Q: The target is a DUF503 domain-containing protein from a Candidatus Acetothermia bacterium, and the binder is a nanobody.

Target sequence: MHIRLLEVRLRLYRVANIKERRSVVEGLVARLRRQFNVSVAEIPSQERDLVILALVNVSSDGAYAEGMMEEIVEKLQGSREFYLEDHKLEVF

Starting nanobody: EVQLVESGGGVVQPGGSLRLSCAASGSIAGFNRVAWYRQAPGKQRELVALIQKNGVTYSADSVKGRFTISRVNAKDTVYLQMNSLRPEDTALYYCYMQETIGLRAYKYWGQGTLVTVSS

How does this design sit?

A: Structures and outcomes here are all computed predictions, with no experiment behind them. Numbering runs sequentially along each chain, without an antibody scheme. The binder's CDR1 meets target Q77 and the strand from Y83 to E85. CDR2 covers loop residues Y13, G78 and R80, and joins framework L47 against Y83. In CDR3, L103 rests on a target helix and on L89, while K107 pairs with target D86.

Q: Give me a call on L50->K: keep, cut, or indifferent?

A: Cut; predicted binding is far worse than for the parent, the best design so far. In CDR2, L50 packs against target Y13 and Y83. With lysine, no reliable pose emerges, perhaps because a charge suits this aromatic patch poorly.

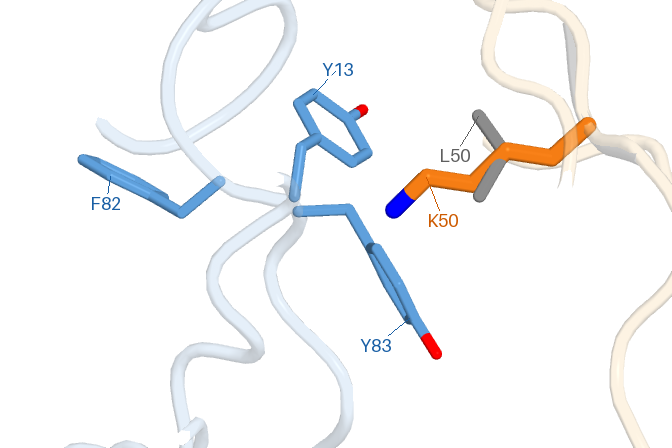
L50->K laid onto the parent's pose near target Y13, F82 and Y83, with the old side chain gray, the new one orange and target residues blue. In every panel, a dashed line is a polar contact in that particular model; the discussion ignores those that don't recur across predictions.

Q: Does L50->V hurt binding?

A: Yes, predicted binding drops sharply, and again the binder cannot be placed with confidence. Valine is hydrophobic but shorter and branched near the backbone, so leucine's reach and shape probably matter against the target tyrosines.

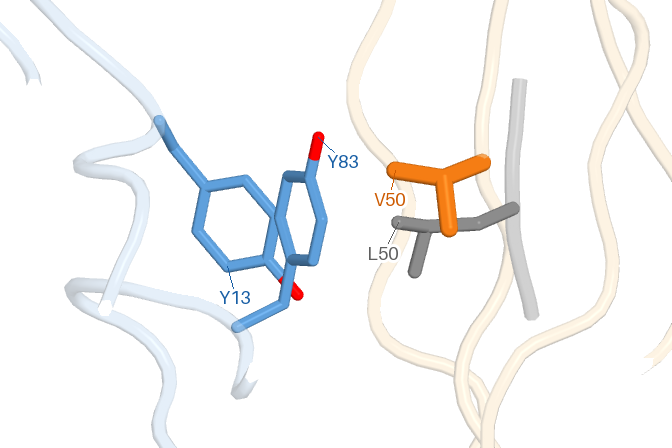
L50->V beside target Y13 and Y83.

Q: How does R33->F fare against the parent?

A: It is predicted to fare better and becomes the parent. In CDR1, arginine lies against target Y83 and E85 and hydrogen-bonds to the backbone of L84 and E85. Phenylalanine keeps only the Y83 contact, suggesting that an aromatic partner there outweighs those bonds. Elsewhere, binder T100 gains target H87 and L103 loses target V73.

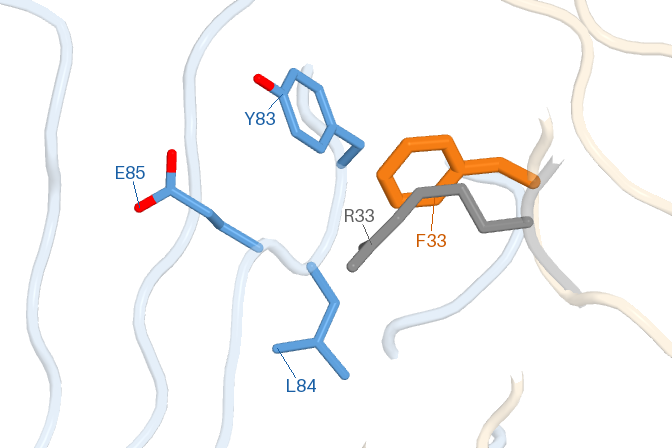
R33->F with target Y83, L84 and E85.

Q: Does V56->I improve recognition of the target?

A: No, predicted recognition is about the same, so valine stays. Either side chain at this CDR2 position leans on target R80, and the extra carbon finds no new partner.

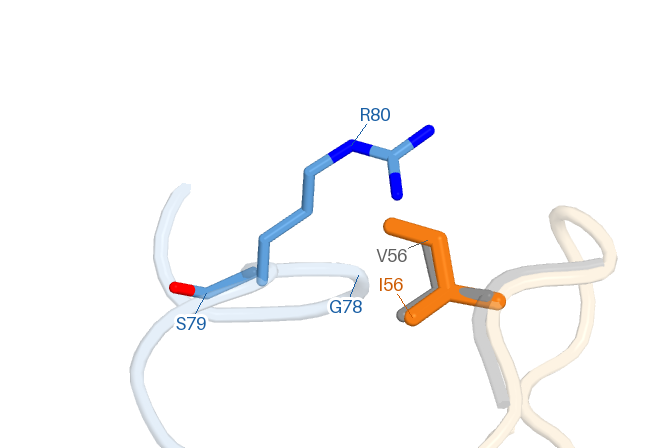
V56->I near target G78, S79 and R80.

Q: What is the call on Q52->Y?

A: Cut; modelled binding is much worse. Q52 in CDR2 hydrogen-bonds to target Y13 and the backbone of G78 and S79. Tyrosine trades those bonds for packing on Q77, G78 and Y83, while binder N54 and V56 lose hold of the target loop. The ring seems too bulky for this polar fit.

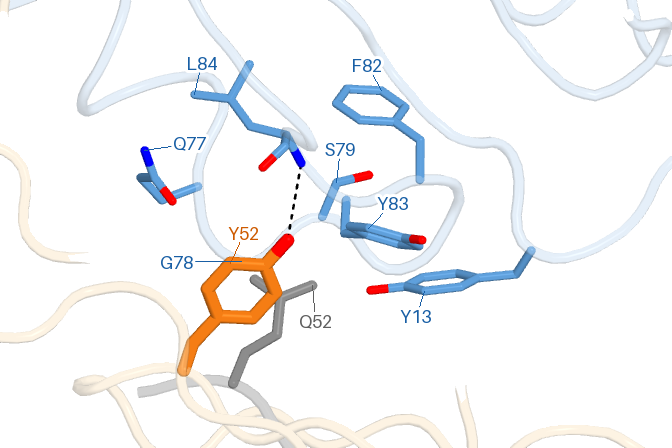
Q52->Y among target Y13, Q77, G78, S79 and Y83.

Q: Do Q52->P and Y58->W together hurt binding?

A: Yes, heavily, in the prediction. Proline touches target Y13 and Y83 but cannot make glutamine's hydrogen bonds, while position 58, also in CDR2, stays on Y13. Binder N54 shifts from target G78 to Y13, and L47 leaves Y83. The lost bonds are a plausible cause, though the mutations are not separated.

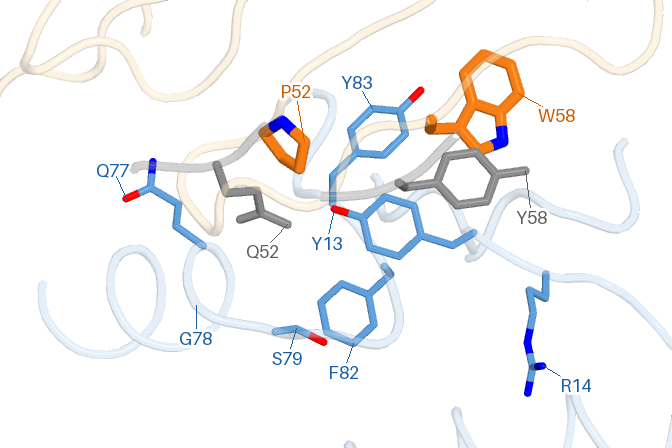
Q52->P and Y58->W around target Y13, G78, S79 and Y83.

Q: How does the mutant with F31->Y and A105->L compare?

A: It is predicted to do better, and both mutations carry forward. Position 31 in CDR1 has no lasting target contact either way. In CDR3, alanine only grazes target D86 and H87, whereas leucine packs against them. Binder K53 gains a salt bridge to target E74, and T100 now hydrogen-bonds to H87 as the L103 backbone lets go. Fuller packing may explain the gain, but neither mutation is tested alone.

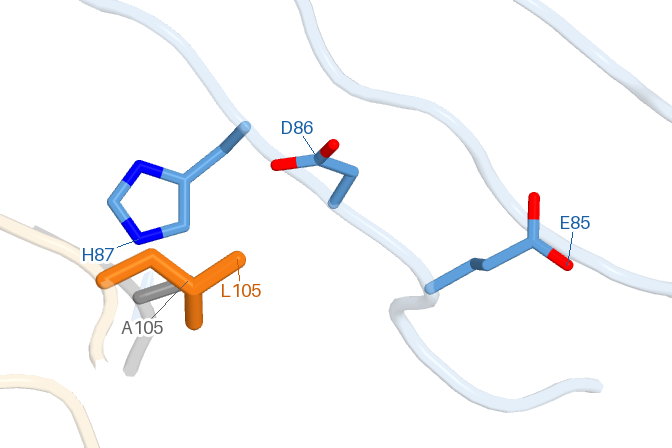
A105->L against target E85, D86 and H87.

Q: Do N32->G and L103->Y improve recognition?

A: No, predicted recognition is far worse. Glycine in CDR1 all but loses asparagine's contact with target Q77. Tyrosine at 103 gains hydrogen bonds to target E66 and, through its backbone, H87, but gives up M69. Binder T100 also loses its bond to H87. Either loss of packing could be responsible.

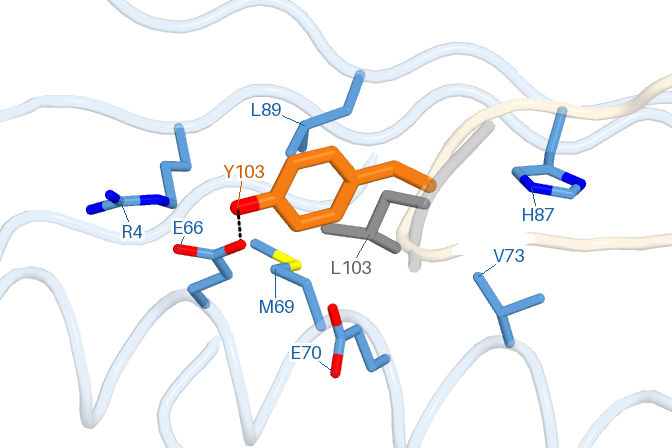
L103->Y near target E66, M69, E70, H87 and L89.

Q: Keep or cut F33->I with V56->I?

A: Cut; predicted binding worsens. The isoleucines still touch target Y83 and R80, respectively, but binder K53 loses E74, and Q52 and Q98 lose backbone bonds to target F82 and E85. Since V56->I was neutral earlier, suspicion falls on removing the ring at 33.

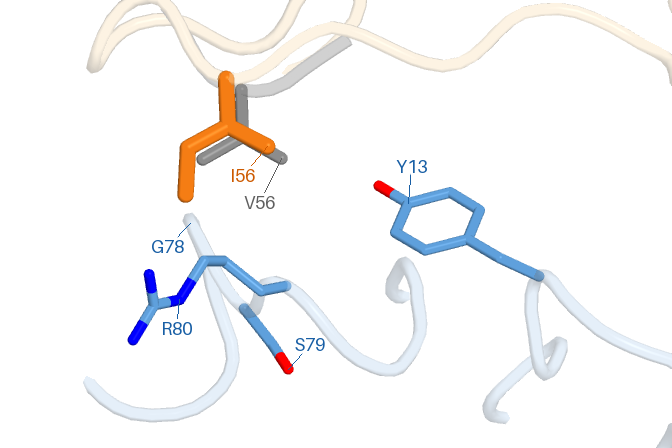
V56->I near target Y13, G78, S79 and R80.

Q: Does V56->I alone hurt this parent?

A: No, modelled binding is essentially unchanged, as is the contact with target R80. Valine stays, and the previous decline points more firmly to F33->I.

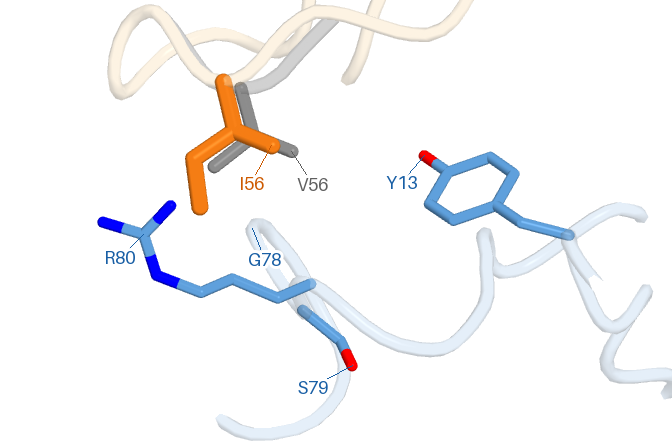
V56->I beside target R80, with Y13, G78 and S79.

Q: How does G102->R fare?

A: Better, by prediction, and it becomes the parent. Glycine in CDR3 merely brushes target E70, while arginine forms a salt bridge with E66, a natural match for this acidic helix. Binder T100 also packs on target H87, and binder K64 no longer sits near the like-charged target R14.

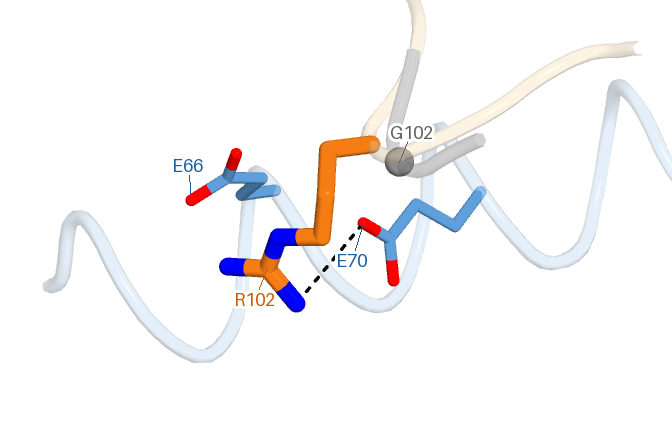
G102->R with target E66 and E70.

Q: Does Q98->K improve recognition?

A: No, computed recognition falls steeply. Q98 in CDR3 hydrogen-bonds to the backbone of target E85. Lysine bonds to both the L84 and E85 backbones, but binder Q52, K53 and T100 lose polar links to target F82, E74 and H87. A local gain apparently unsettles the wider fit.

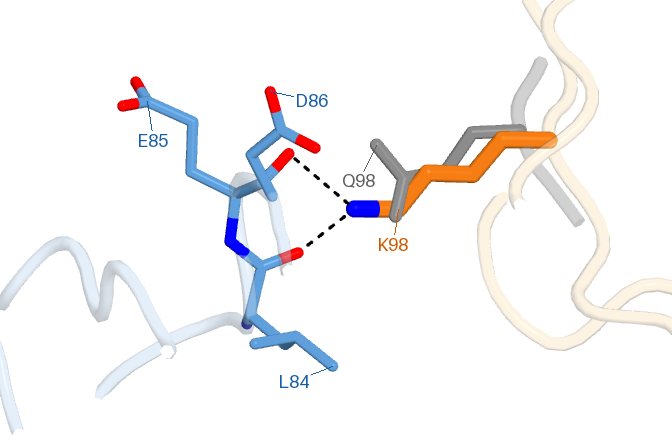
Q98->K along target L84, E85 and D86.

Q: What is the call on L50->S?

A: Cut; predicted binding worsens. In this parent, leucine packs on target Y83, whereas serine scarcely reaches Y13. Binder D61 gains a salt bridge to target R14, but K53 loses E74. Lost packing is the likely cost, though the contacts do not explain why serine does less harm than valine did in an earlier parent.

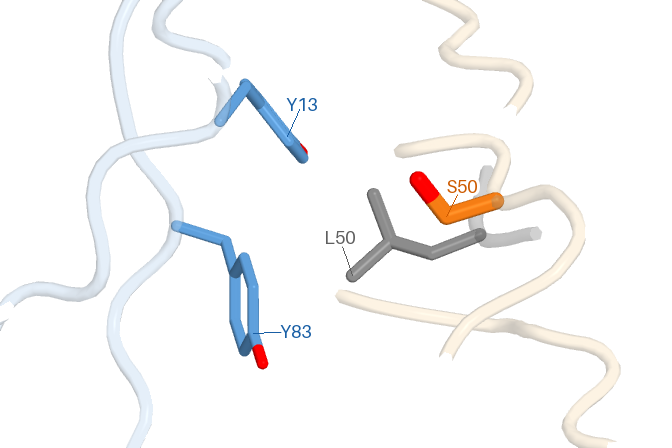
L50->S near target Y13 and Y83.

Q: Does L105->P hurt binding?

A: Yes, it is predicted to. Proline keeps leucine's contact with target H87 but loses D86, and the L103 backbone replaces binder T100 in bonding to H87. Shorter reach or a constrained CDR3 backbone could account for it.

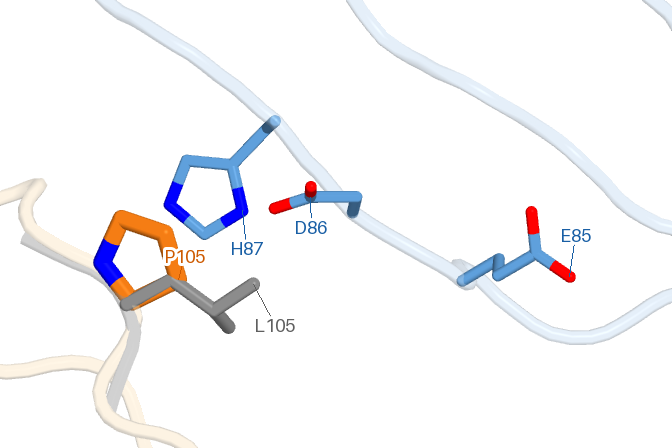
L105->P beside target E85, D86 and H87.

Q: How does Q98->M compare with the parent?

A: It fares worse in the prediction. Methionine rests against target E85 but lacks glutamine's hydrogen bond to its backbone. Taken with the lysine result, this suggests the site prefers a neutral polar group.

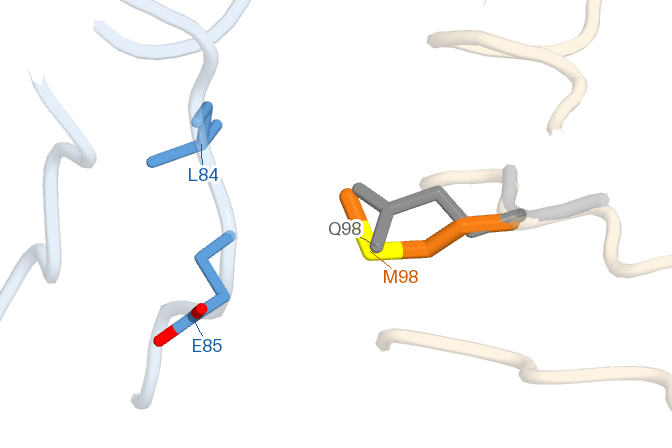
Q98->M with target L84 and E85.

Q: Do R102->W and L105->T improve recognition?

A: No, predicted recognition is much poorer. Tryptophan gives up the salt bridge and hardly meets target E66, while threonine swaps packing on D86 and H87 for a hydrogen bond to H87. Binder K53, Q98 and T100 also lose target E74, E85 and V73. The cost cannot be divided between the mutations.

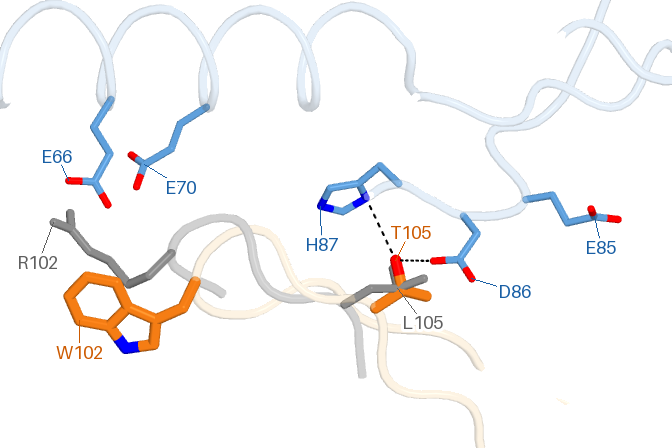
R102->W and L105->T near target E66, E70, D86 and H87.

Q: Keep or cut F33->I with Q52->K?

A: Cut; modelled binding worsens. Isoleucine stays on target Y83. Lysine bonds to the backbone of target Q77, S79 and F82, but drops glutamine's bonds to Y13 and G78, and binder K53 loses E74. F33->I is already suspect, so lysine's own effect is uncertain.

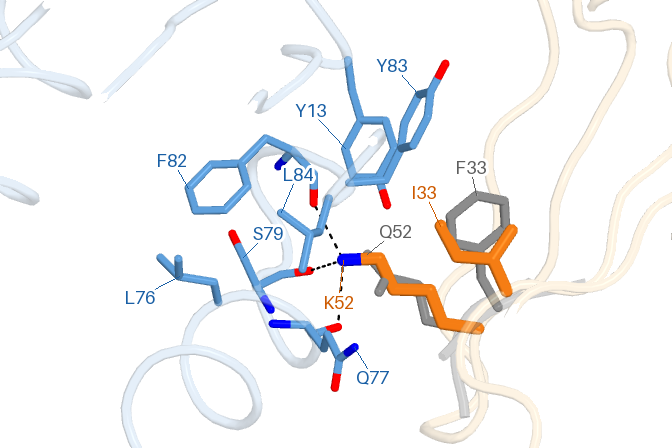
F33->I and Q52->K around target Y13, Q77, S79, F82 and Y83.

Q: Which design is best overall?

A: The one carrying F31->Y, R33->F, G102->R and A105->L. It is predicted to bind far better than the start, with a confidently modelled interface.

Final nanobody: EVQLVESGGGVVQPGGSLRLSCAASGSIAGYNFVAWYRQAPGKQRELVALIQKNGVTYSADSVKGRFTISRVNAKDTVYLQMNSLRPEDTALYYCYMQETIRLRLYKYWGQGTLVTVSS

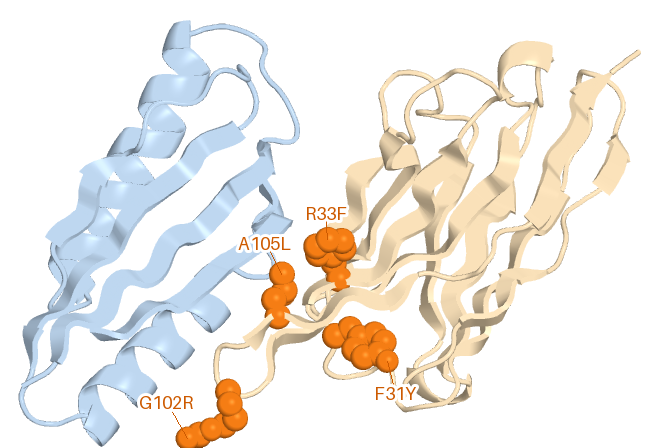
The final complex, with the target pale blue, the binder pale orange and side chains that differ from the start as orange spheres.

Q: What does this target want from a binder?

A: The predictions favor hydrophobic cover for target Y83, from an aromatic ring at binder 33 and leucines at 47 and 50. They favor glutamines at 52 and 98, hydrogen-bonding to the backbone of the target's loop and strand. Along the helix and strand, the best design packs L103 on target M69, V73 and L89, and L105 on D86 and H87, with T100 also holding H87. Positive side chains suit the surrounding acids: binder R102 pairs with E66, K53 with E74, and K107 with D86.

Position 56 accepts valine or isoleucine. The predictions argue against shrinking or charging 50, putting a ring at 52, placing lysine or methionine at 98, or using proline at 105. A new hydrogen bond tends not to pay when it disturbs the fit elsewhere.